# Shaping a small binder for an archaeal GIY-YIG nuclease

The surface this binder covers is an exposed strand, its flanking helices and nearby loops on a GIY-YIG nuclease family protein from a Methanomassiliicoccales archaeon. The 73-residue binder meets it mainly with its second helix, a short strand and loops.

Target sequence: MRSSPGAYVLVVHLSAPAAIGVGSLGPISLEEGHYLYCGSAQAGLMPRLARHMRPDKKKHWHIDFLTCAGSALGALVLKGGKDTECRLADAVSDIPGVEPVGRGFGSSDCGCPTHLFHVRNDVPLSTVLDVLRSSFPNGDLNGQSI

Starting binder: MWVDEPGLSEEQKKKVRKLLKIFRKAYNDFKKGKISKDELLKIQFKVLDKIMDVIGEGNLVMFIFDFPYEELQ

This is the structural model for those sequences.
């Protein structure tokens, strides 16, 4: 069974401040709150996202340290080519109230400074997600809530 | 969960709407205690995969499952 390749913006919640050791990046201090992580999956998007939702796992990627310390809440997903991850990171970096975290986090294979971002605690996460949604085609579209 | 529809044909929109009903039913069953969180995730990711097949490349799908969207405001 194969899932399509694609890219995503993972939404992670950290309920308290933490310091995590991220392999070669060294220690990173994290505030509580919501984080946006830009990633991609060559072998299959859905298995990758399902792995992020599980807290118990062997740490292979930079993001695993964060998802083990916090909780992955969901994602915005886009079916696309290999350069889509960097375009998503660029779009996220332009959102008011979103701050980059950790130089080189998740971005070793591209020129982006980081693929991890913290949503300022005085900014509603829904506002940030709405801005990100409208950065993609015809952004006044309404999704269906669950 | 929502799907950006402007680039979709009417047939694609119809298929996505049917899949979203399955997604919502699974969520409601979970909230009622009829299925576990693990069962919910299996159903929701299978449905998401089918939605991605219908809509093709370049269309964004937002999925937030275990966090009510209205509480983000």

All structures and binding changes here come from calculation, and none has been checked by experiment. Each round makes swaps in the parent sequence, the best binder so far, and is compared with it.

## Round 1: Asp4Asn, Glu5Met, Gly56Asp

Q: What do these three loop swaps do?

A: The variant is predicted to bind more tightly and becomes the parent sequence. Asn4 trades packing on target Leu141 for a hydrogen bond to the backbone of target Pro137, while Met5 and Asp56 only graze the target. Binder Ile55 and Asn59 newly engage target Lys79, which may secure the strand's beginning.

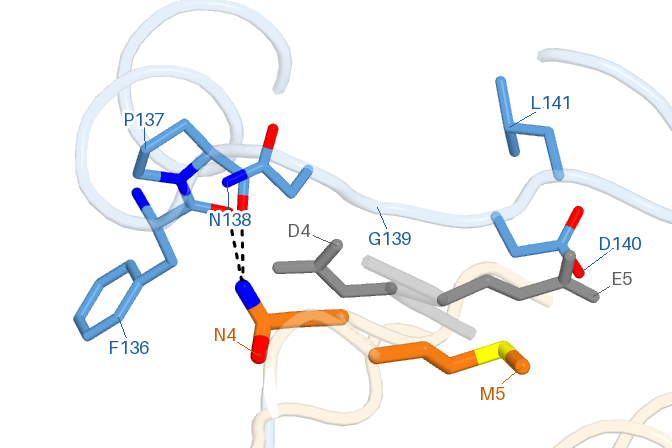
Asp4Asn and Glu5Met near target Pro137, Asp140 and Leu141, with old side chains gray, new ones orange and target residues blue. Each close-up shows one of several predicted models, with close polar atoms joined by dashes; the description keeps to bonds found in a majority of the models.

## Round 2: Glu57Asp, Asn59Tyr, Ile64Glu

Q: How do changes in and beside the strand fare?

A: They are expected to hurt, and are dropped. Position 59 loses its backbone hydrogen bond to target Lys79, a plausible cause, and the tyrosine merely brushes target Val77, Leu78 and Asn138. Positions 57 and 64 remain marginal.

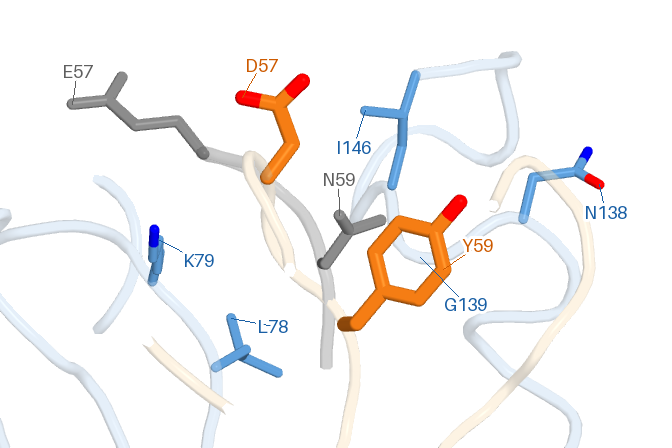
Asn59Tyr and Glu57Asp near target Leu78, Lys79 and Asn138.

## Round 3: Leu20Pro, Asp49Glu, Leu72Asp

Q: What follows from two helix swaps and an acidic tail residue?

A: A large predicted loss, with no reliable binding arrangement. Of the old residues, only Asp49 packed against the target, at Met46. Proline may disrupt the binder's first helix, though the swaps cannot be separated.

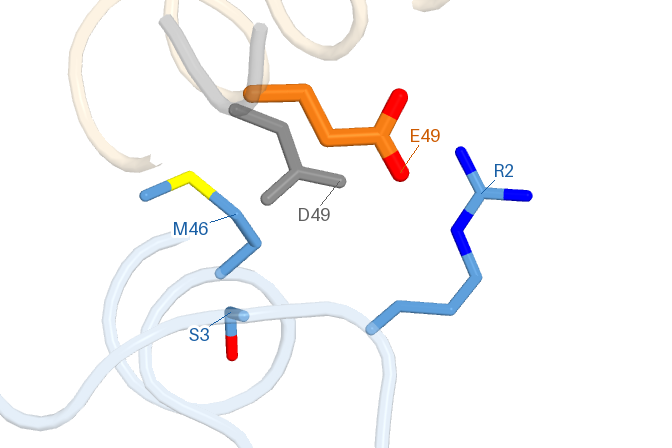
Asp49Glu, overlaid on the earlier pose, near target Arg2, Ser3 and Met46.

## Round 4: Phe45Ile, Ile55Val, Ile64Asp

Q: What happens when three hydrophobic side chains shrink?

A: The variant is predicted to bind more weakly. Ile45 reaches target Met46 but gives up the phenylalanine's contact with target Met53. Val55 stops packing on target Lys79, and binder residues 58 and 59 lose their backbone bonds to it. A new salt bridge from binder Asp53 to target Arg2 apparently cannot compensate.

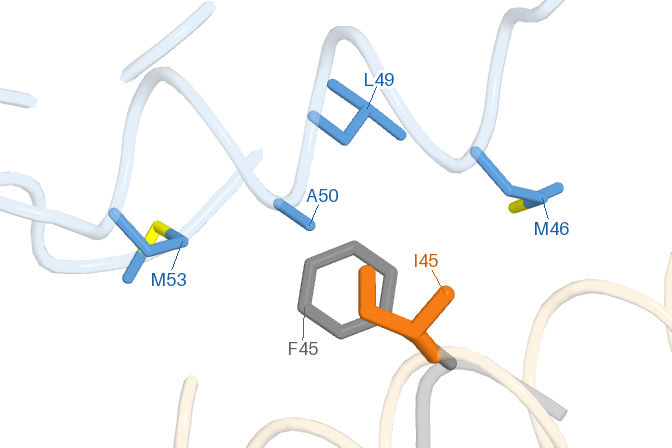
Phe45Ile beside target Met46, Leu49, Ala50 and Met53.

## Round 5: Leu48Lys, Asp66Asn, Tyr69Asn

Q: How does a helix lysine fare alongside two tail asparagines?

A: The calculation strongly disfavors them and finds no convincing complex. Asp66 and Tyr69 had no stable target contact, whereas Leu48 lay against target Met46. Placing a charge on that greasy spot is one possible cause.

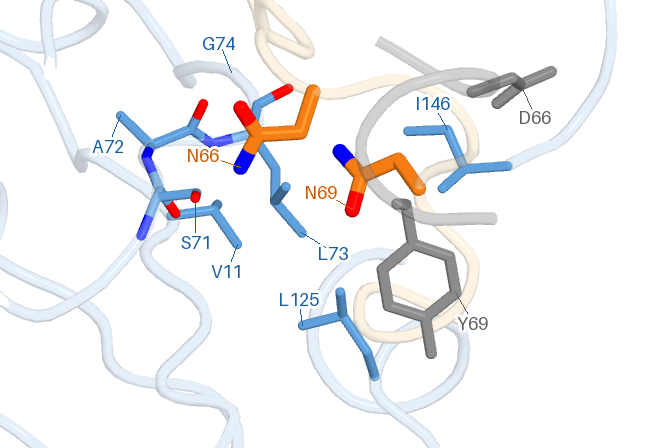
Tyr69Asn and Asp66Asn, overlaid on the earlier pose, near target Ala72, Leu73 and Leu125.

## Round 6: Pro6Asn, Arg24Lys, Glu57Asp, Phe63Ile

Q: What comes of four scattered swaps?

A: A large predicted gain, and all four are carried forward. Ile63 keeps the backbone bond to target Ala75 and adds packing against it; its branched side chain also suits a strand. Lys24 meets target Ile146 and Asp57 settles on target Lys79, while Asn6 loosens from target Asn138. The gain comes despite lost backbone bonds to target Lys79, and belongs to the group.

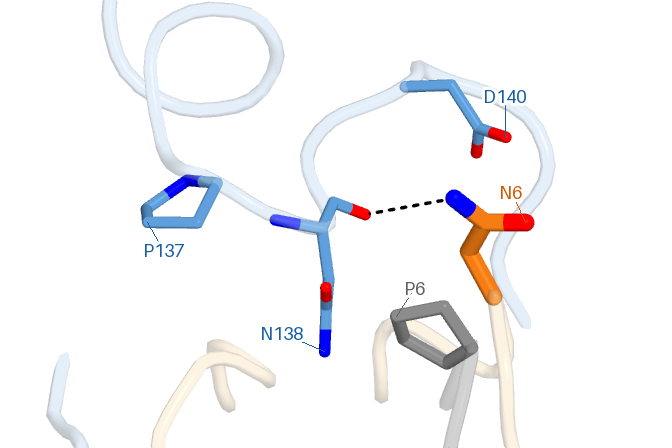
Pro6Asn near target Pro137, Asn138 and Asp140.

## Round 7: Met1Ser, Met5Gln

Q: What if both early methionines turn polar?

A: This is predicted to destabilize the complex severely, leaving no trustworthy pose. Met1 had a backbone bond to target Ile146, and Met5 rested on target Gln144. Their nonpolar side chains may help seat this loop, but those contacts hardly explain so large an effect.

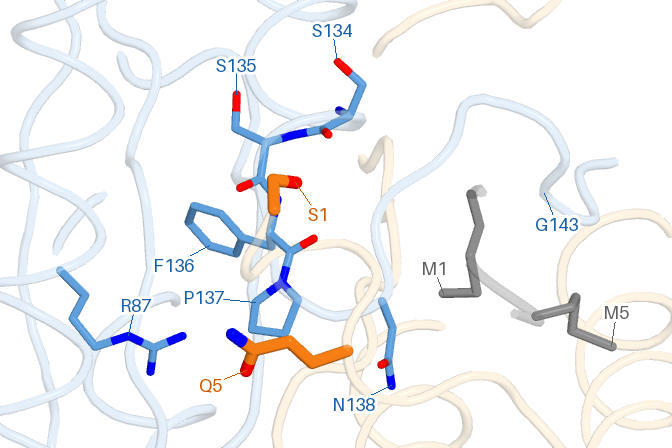
Met5Gln and Met1Ser, overlaid on the earlier pose, near target Pro137, Asn138 and Gly143.

## Round 8: Asn6Glu, Ile63Tyr

Q: How do a loop acid and a strand aromatic fare?

A: The pair is predicted to bind far more weakly. Glu6 packs on target Asn138, but Tyr63 loses both the backbone bond and the packing at target Ala75. Salt bridges to target Arg2 also vanish. The ring may be too bulky for close strand pairing.

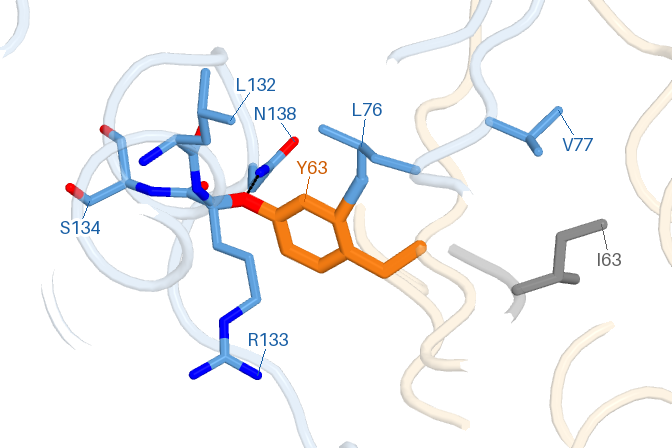
Ile63Tyr, with the old binder overlaid on the new pose, near target Leu76, Val77 and Arg133.

## Round 9: Met5Leu, Glu71Asp, Leu72Ile

Q: Do three conservative loop swaps matter?

A: Yes, they bring a predicted loss. Leu5 still meets target Gln144, but Ile72 retreats from target Leu73, Asp71 no longer grazes target His34, and the salt bridges to target Arg2 disappear. The tail may be sensitive to side-chain shape.

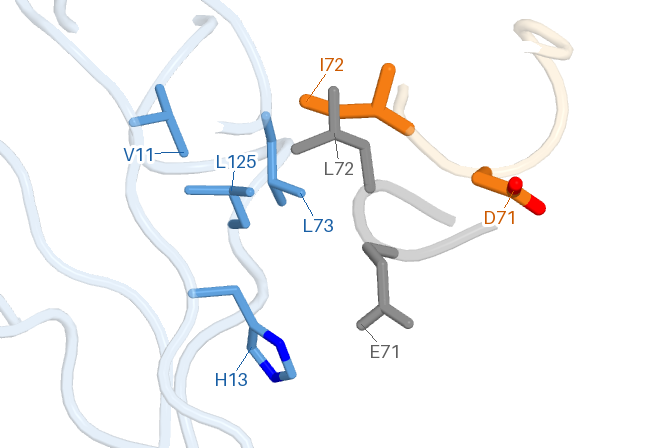
Leu72Ile and Glu71Asp near target Val11, Leu73 and Leu125.

## Round 10: Asn59Tyr, Ile64Glu

Q: What do these strand swaps from round 2 do in the current parent sequence?

A: They are predicted to stabilize the complex, and are kept. Where asparagine made only glancing contact, Tyr59 forms a backbone bond to target Lys79 and packs on target Pro137, a good partner for an aromatic ring. Glu64 stays peripheral. Binder Met52 and Asp53 engage target Ser4, while the salt bridges to target Arg2 go. The contrast with round 2 suggests that the swaps at 6, 24 or 63 changed what this strand accepts.

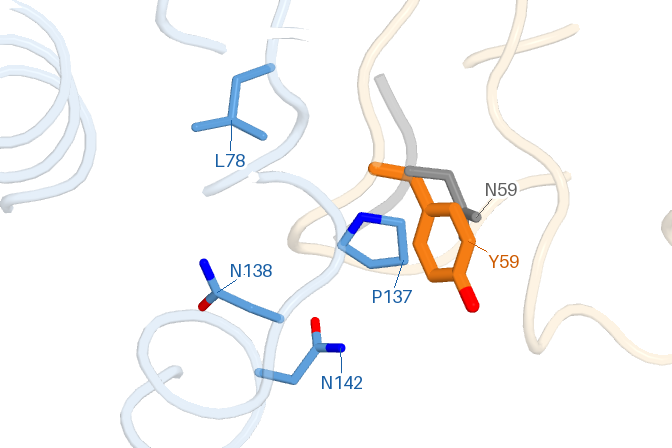
Asn59Tyr near target Leu78, Pro137 and Asn138.

## Round 11: Leu48Arg, Asp57His, Leu60Ile

Q: What is the effect of these swaps in helix, loop and strand?

A: They are expected to hurt badly, and no dependable pose emerges. Leu48 covered target Met46, Asp57 touched target Gly80, and Leu60 nestled among target Leu76, Val77, Leu78, Arg133 and Phe136. As in round 5, a charge at 48 is a suspect.

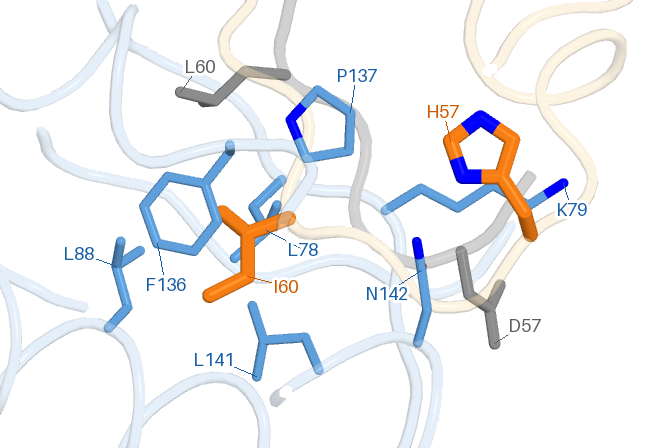
Leu60Ile and Asp57His, overlaid on the earlier pose, near target Leu78, Lys79 and Phe136.

## Round 12: Asn28Glu, Asp49Glu, Leu60Pro

Q: How does a strand proline fare with two helix glutamates?

A: Predicted binding is essentially unchanged, and the parent sequence stays. Pro60 retains only target Leu76 and Phe136, Glu49 loosens from target Ser3 and Met46, and position 28 remains off the interface. New packing, including binder Met62 on target Leu129, may offset this. Asp49Glu alone now seems an unlikely cause of round 3's result.

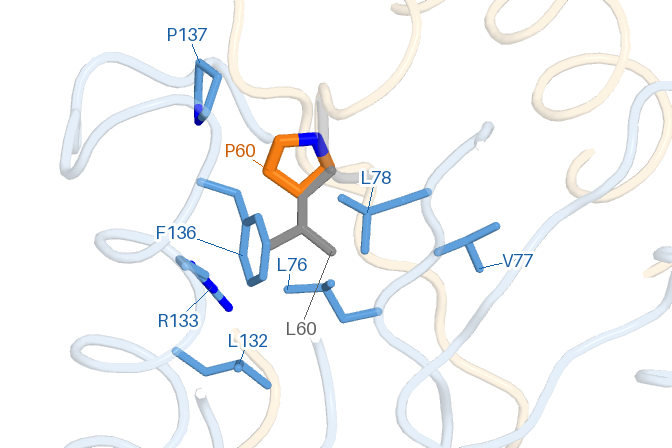
Leu60Pro among target Leu76, Leu78, Arg133 and Phe136.

## Round 13: Trp2Phe, Asp53Phe, Tyr69Thr, Leu72Tyr

Q: What does redistributing the aromatic residues do?

A: The calculation disfavors it. Phe2 still packs on target Arg133, but Phe53 cannot keep aspartate's hydrogen bond to target Ser4. Thr69 loses target His34 and Leu73, and Tyr72 leaves the hydrophobic patch of target Val11, Leu73 and Leu129. The tail appears to let go.

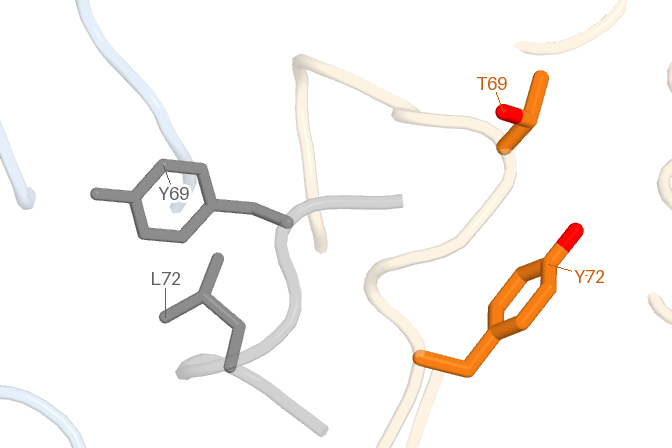
Leu72Tyr and Tyr69Thr, with the old binder overlaid on the new pose and no target residue close enough to draw.

## Round 14: Tyr59Phe, Glu64Asp

Q: What if the strand sheds a hydroxyl and a methylene?

A: Binding is predicted to be much weaker. Phe59 keeps the backbone bond to target Lys79 but leaves target Pro137, as does binder Asn4, and binder Leu60 loses target Phe136. Asp64 remains peripheral. The hydroxyl may help position the ring, though aspartate's poor fit to strands could also contribute.

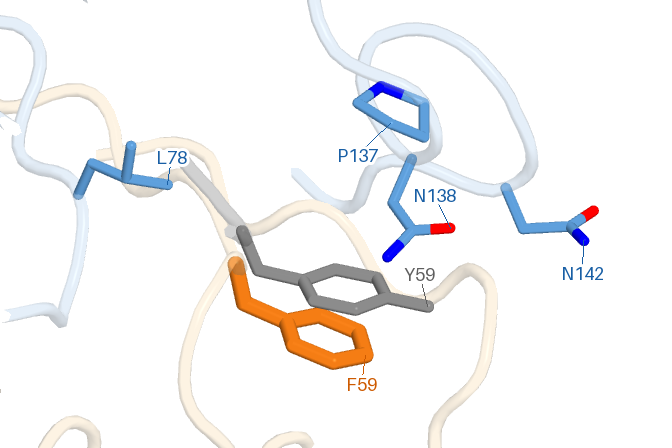
Tyr59Phe near target Leu78, Pro137 and Asn138.

## Round 15: Phe45Leu, Met52Leu, Asp57Tyr, Ile63Phe

Q: How do two helix leucines and two new aromatics fare?

A: The result is a large predicted loss. The binder shifts: Leu45 misses target Met53, Leu52 stops packing on target Ser4, Val77 and Lys79, and Tyr57 leaves target Gly80. Phe63 loses the backbone bond to target Ala75, echoing round 8. Weakened packing and strand pairing probably both count.

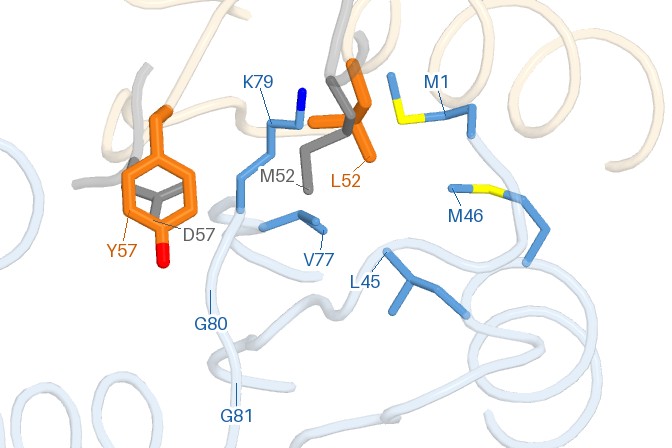
Met52Leu and Asp57Tyr near target Val77, Lys79 and Gly80.

## Round 16: Leu48Ile, Tyr59His

Q: What do a leucine isomer and a smaller ring do?

A: They are strongly disfavored by the calculation. Ile48 still meets target Met46, but His59 loses the bond to target Lys79 and the packing on target Pro137. Binder Tyr69 also loses its hydrogen bond to target His34. The contacts point more toward position 59, without isolating it.

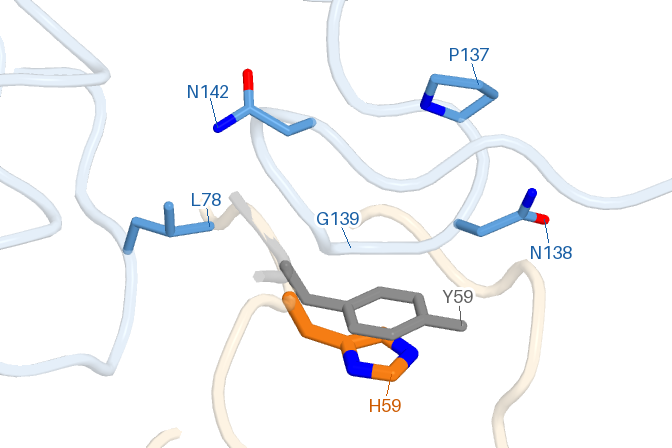
Tyr59His near target Leu78, Pro137 and Asn138.

## Round 17: Phe45Leu, Leu48Met, Asp49Ser, Phe65Ala

Q: What follows when two phenylalanines and two helix residues change?

A: The variant is predicted to bind far more weakly. The pose moves, and Ala65 abandons the ring's contacts with target Leu10, Met53, Ala72, Leu73 and Gly74. Leu45 loses target Leu49 and Met53, while Met48 and Ser49 still reach target Met46. Removing both rings probably uncovers much of the hydrophobic surface.

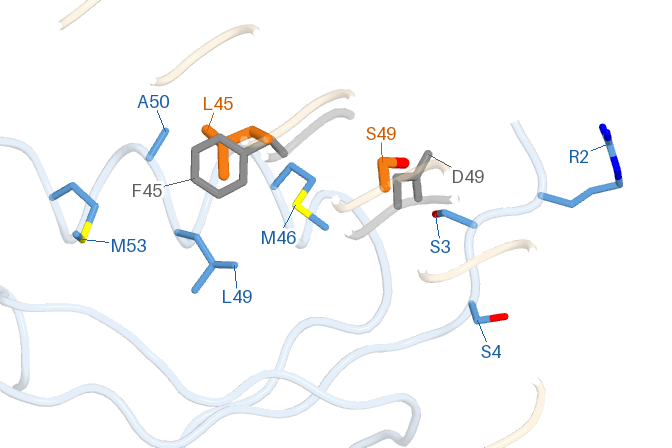
Phe45Leu and Asp49Ser near target Ser3, Met46, Leu49 and Met53.

## Round 18: Leu48Ala, Ile55Ala

Q: What do two alanines do?

A: They are expected to hurt greatly. Ala48 still touches target Met46, and Ala55 keeps its backbone bond to target Lys79 but no longer packs there. Binder Tyr59 and Ile63 lose packing on target Pro137 and Ala75, respectively, suggesting that the larger side chains help brace the strand.

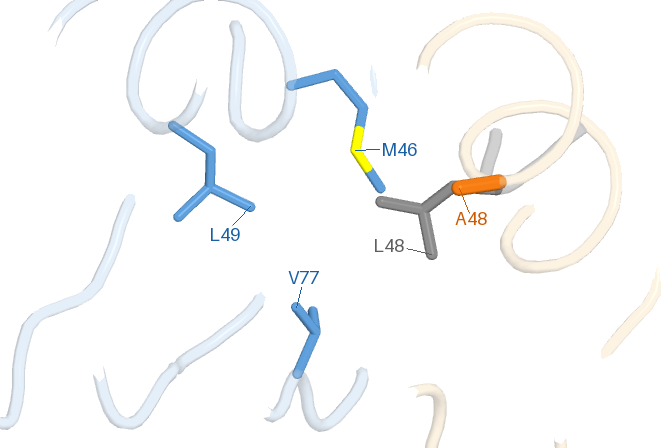
Leu48Ala near target Met46, Leu49 and Val77.

## The resulting binder

The best design comes from round 10 and includes the swaps of rounds 1 and 6. It is predicted to bind far more tightly than the start, with a confidently modelled interface.

Final binder: MWVNMNGLSEEQKKKVRKLLKIFKKAYNDFKKGKISKDELLKIQFKVLDKIMDVIDDGYLVMIEFDFPYEELQ

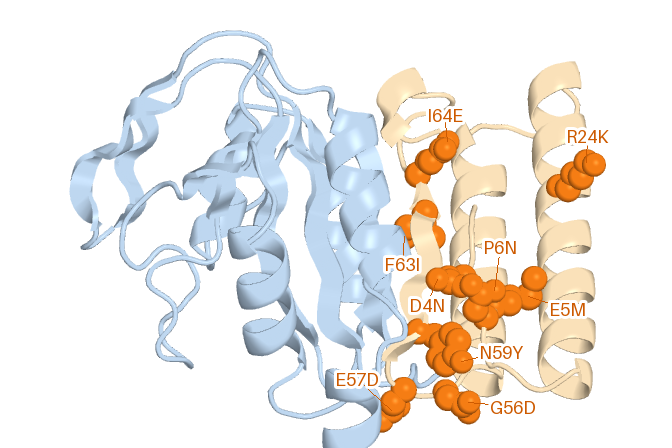
The final complex, with the target pale blue, the binder pale orange and side chains differing from the start as orange spheres.

## What this target wants

The predictions favor a binder strand whose backbone pairs with target Ala75, Val77 and Lys79. Along it, they prefer a compact, branched Ile63 and a Tyr59 that can reach target Pro137. Binder Leu60 fills a hydrophobic pocket, although proline is tolerated in one combination.

Around the strand, they favor large nonpolar side chains: binder Phe45 and Phe65 against target Met53, Leu48 on target Met46, and Met52 and Ile55 along target Lys79. At the edges, binder Asn4 and Asp53 supply hydrogen bonds, while Tyr69 and Leu72 cover target Leu73.

The calculations argue against aromatics at binder position 63, smaller residues at 45, 55 or 65, and replacing Leu48, Tyr59 or Leu72. Salt bridges to target Arg2 appear dispensable. Every round combines swaps, so these preferences are inferences, and they can depend on the rest of the sequence.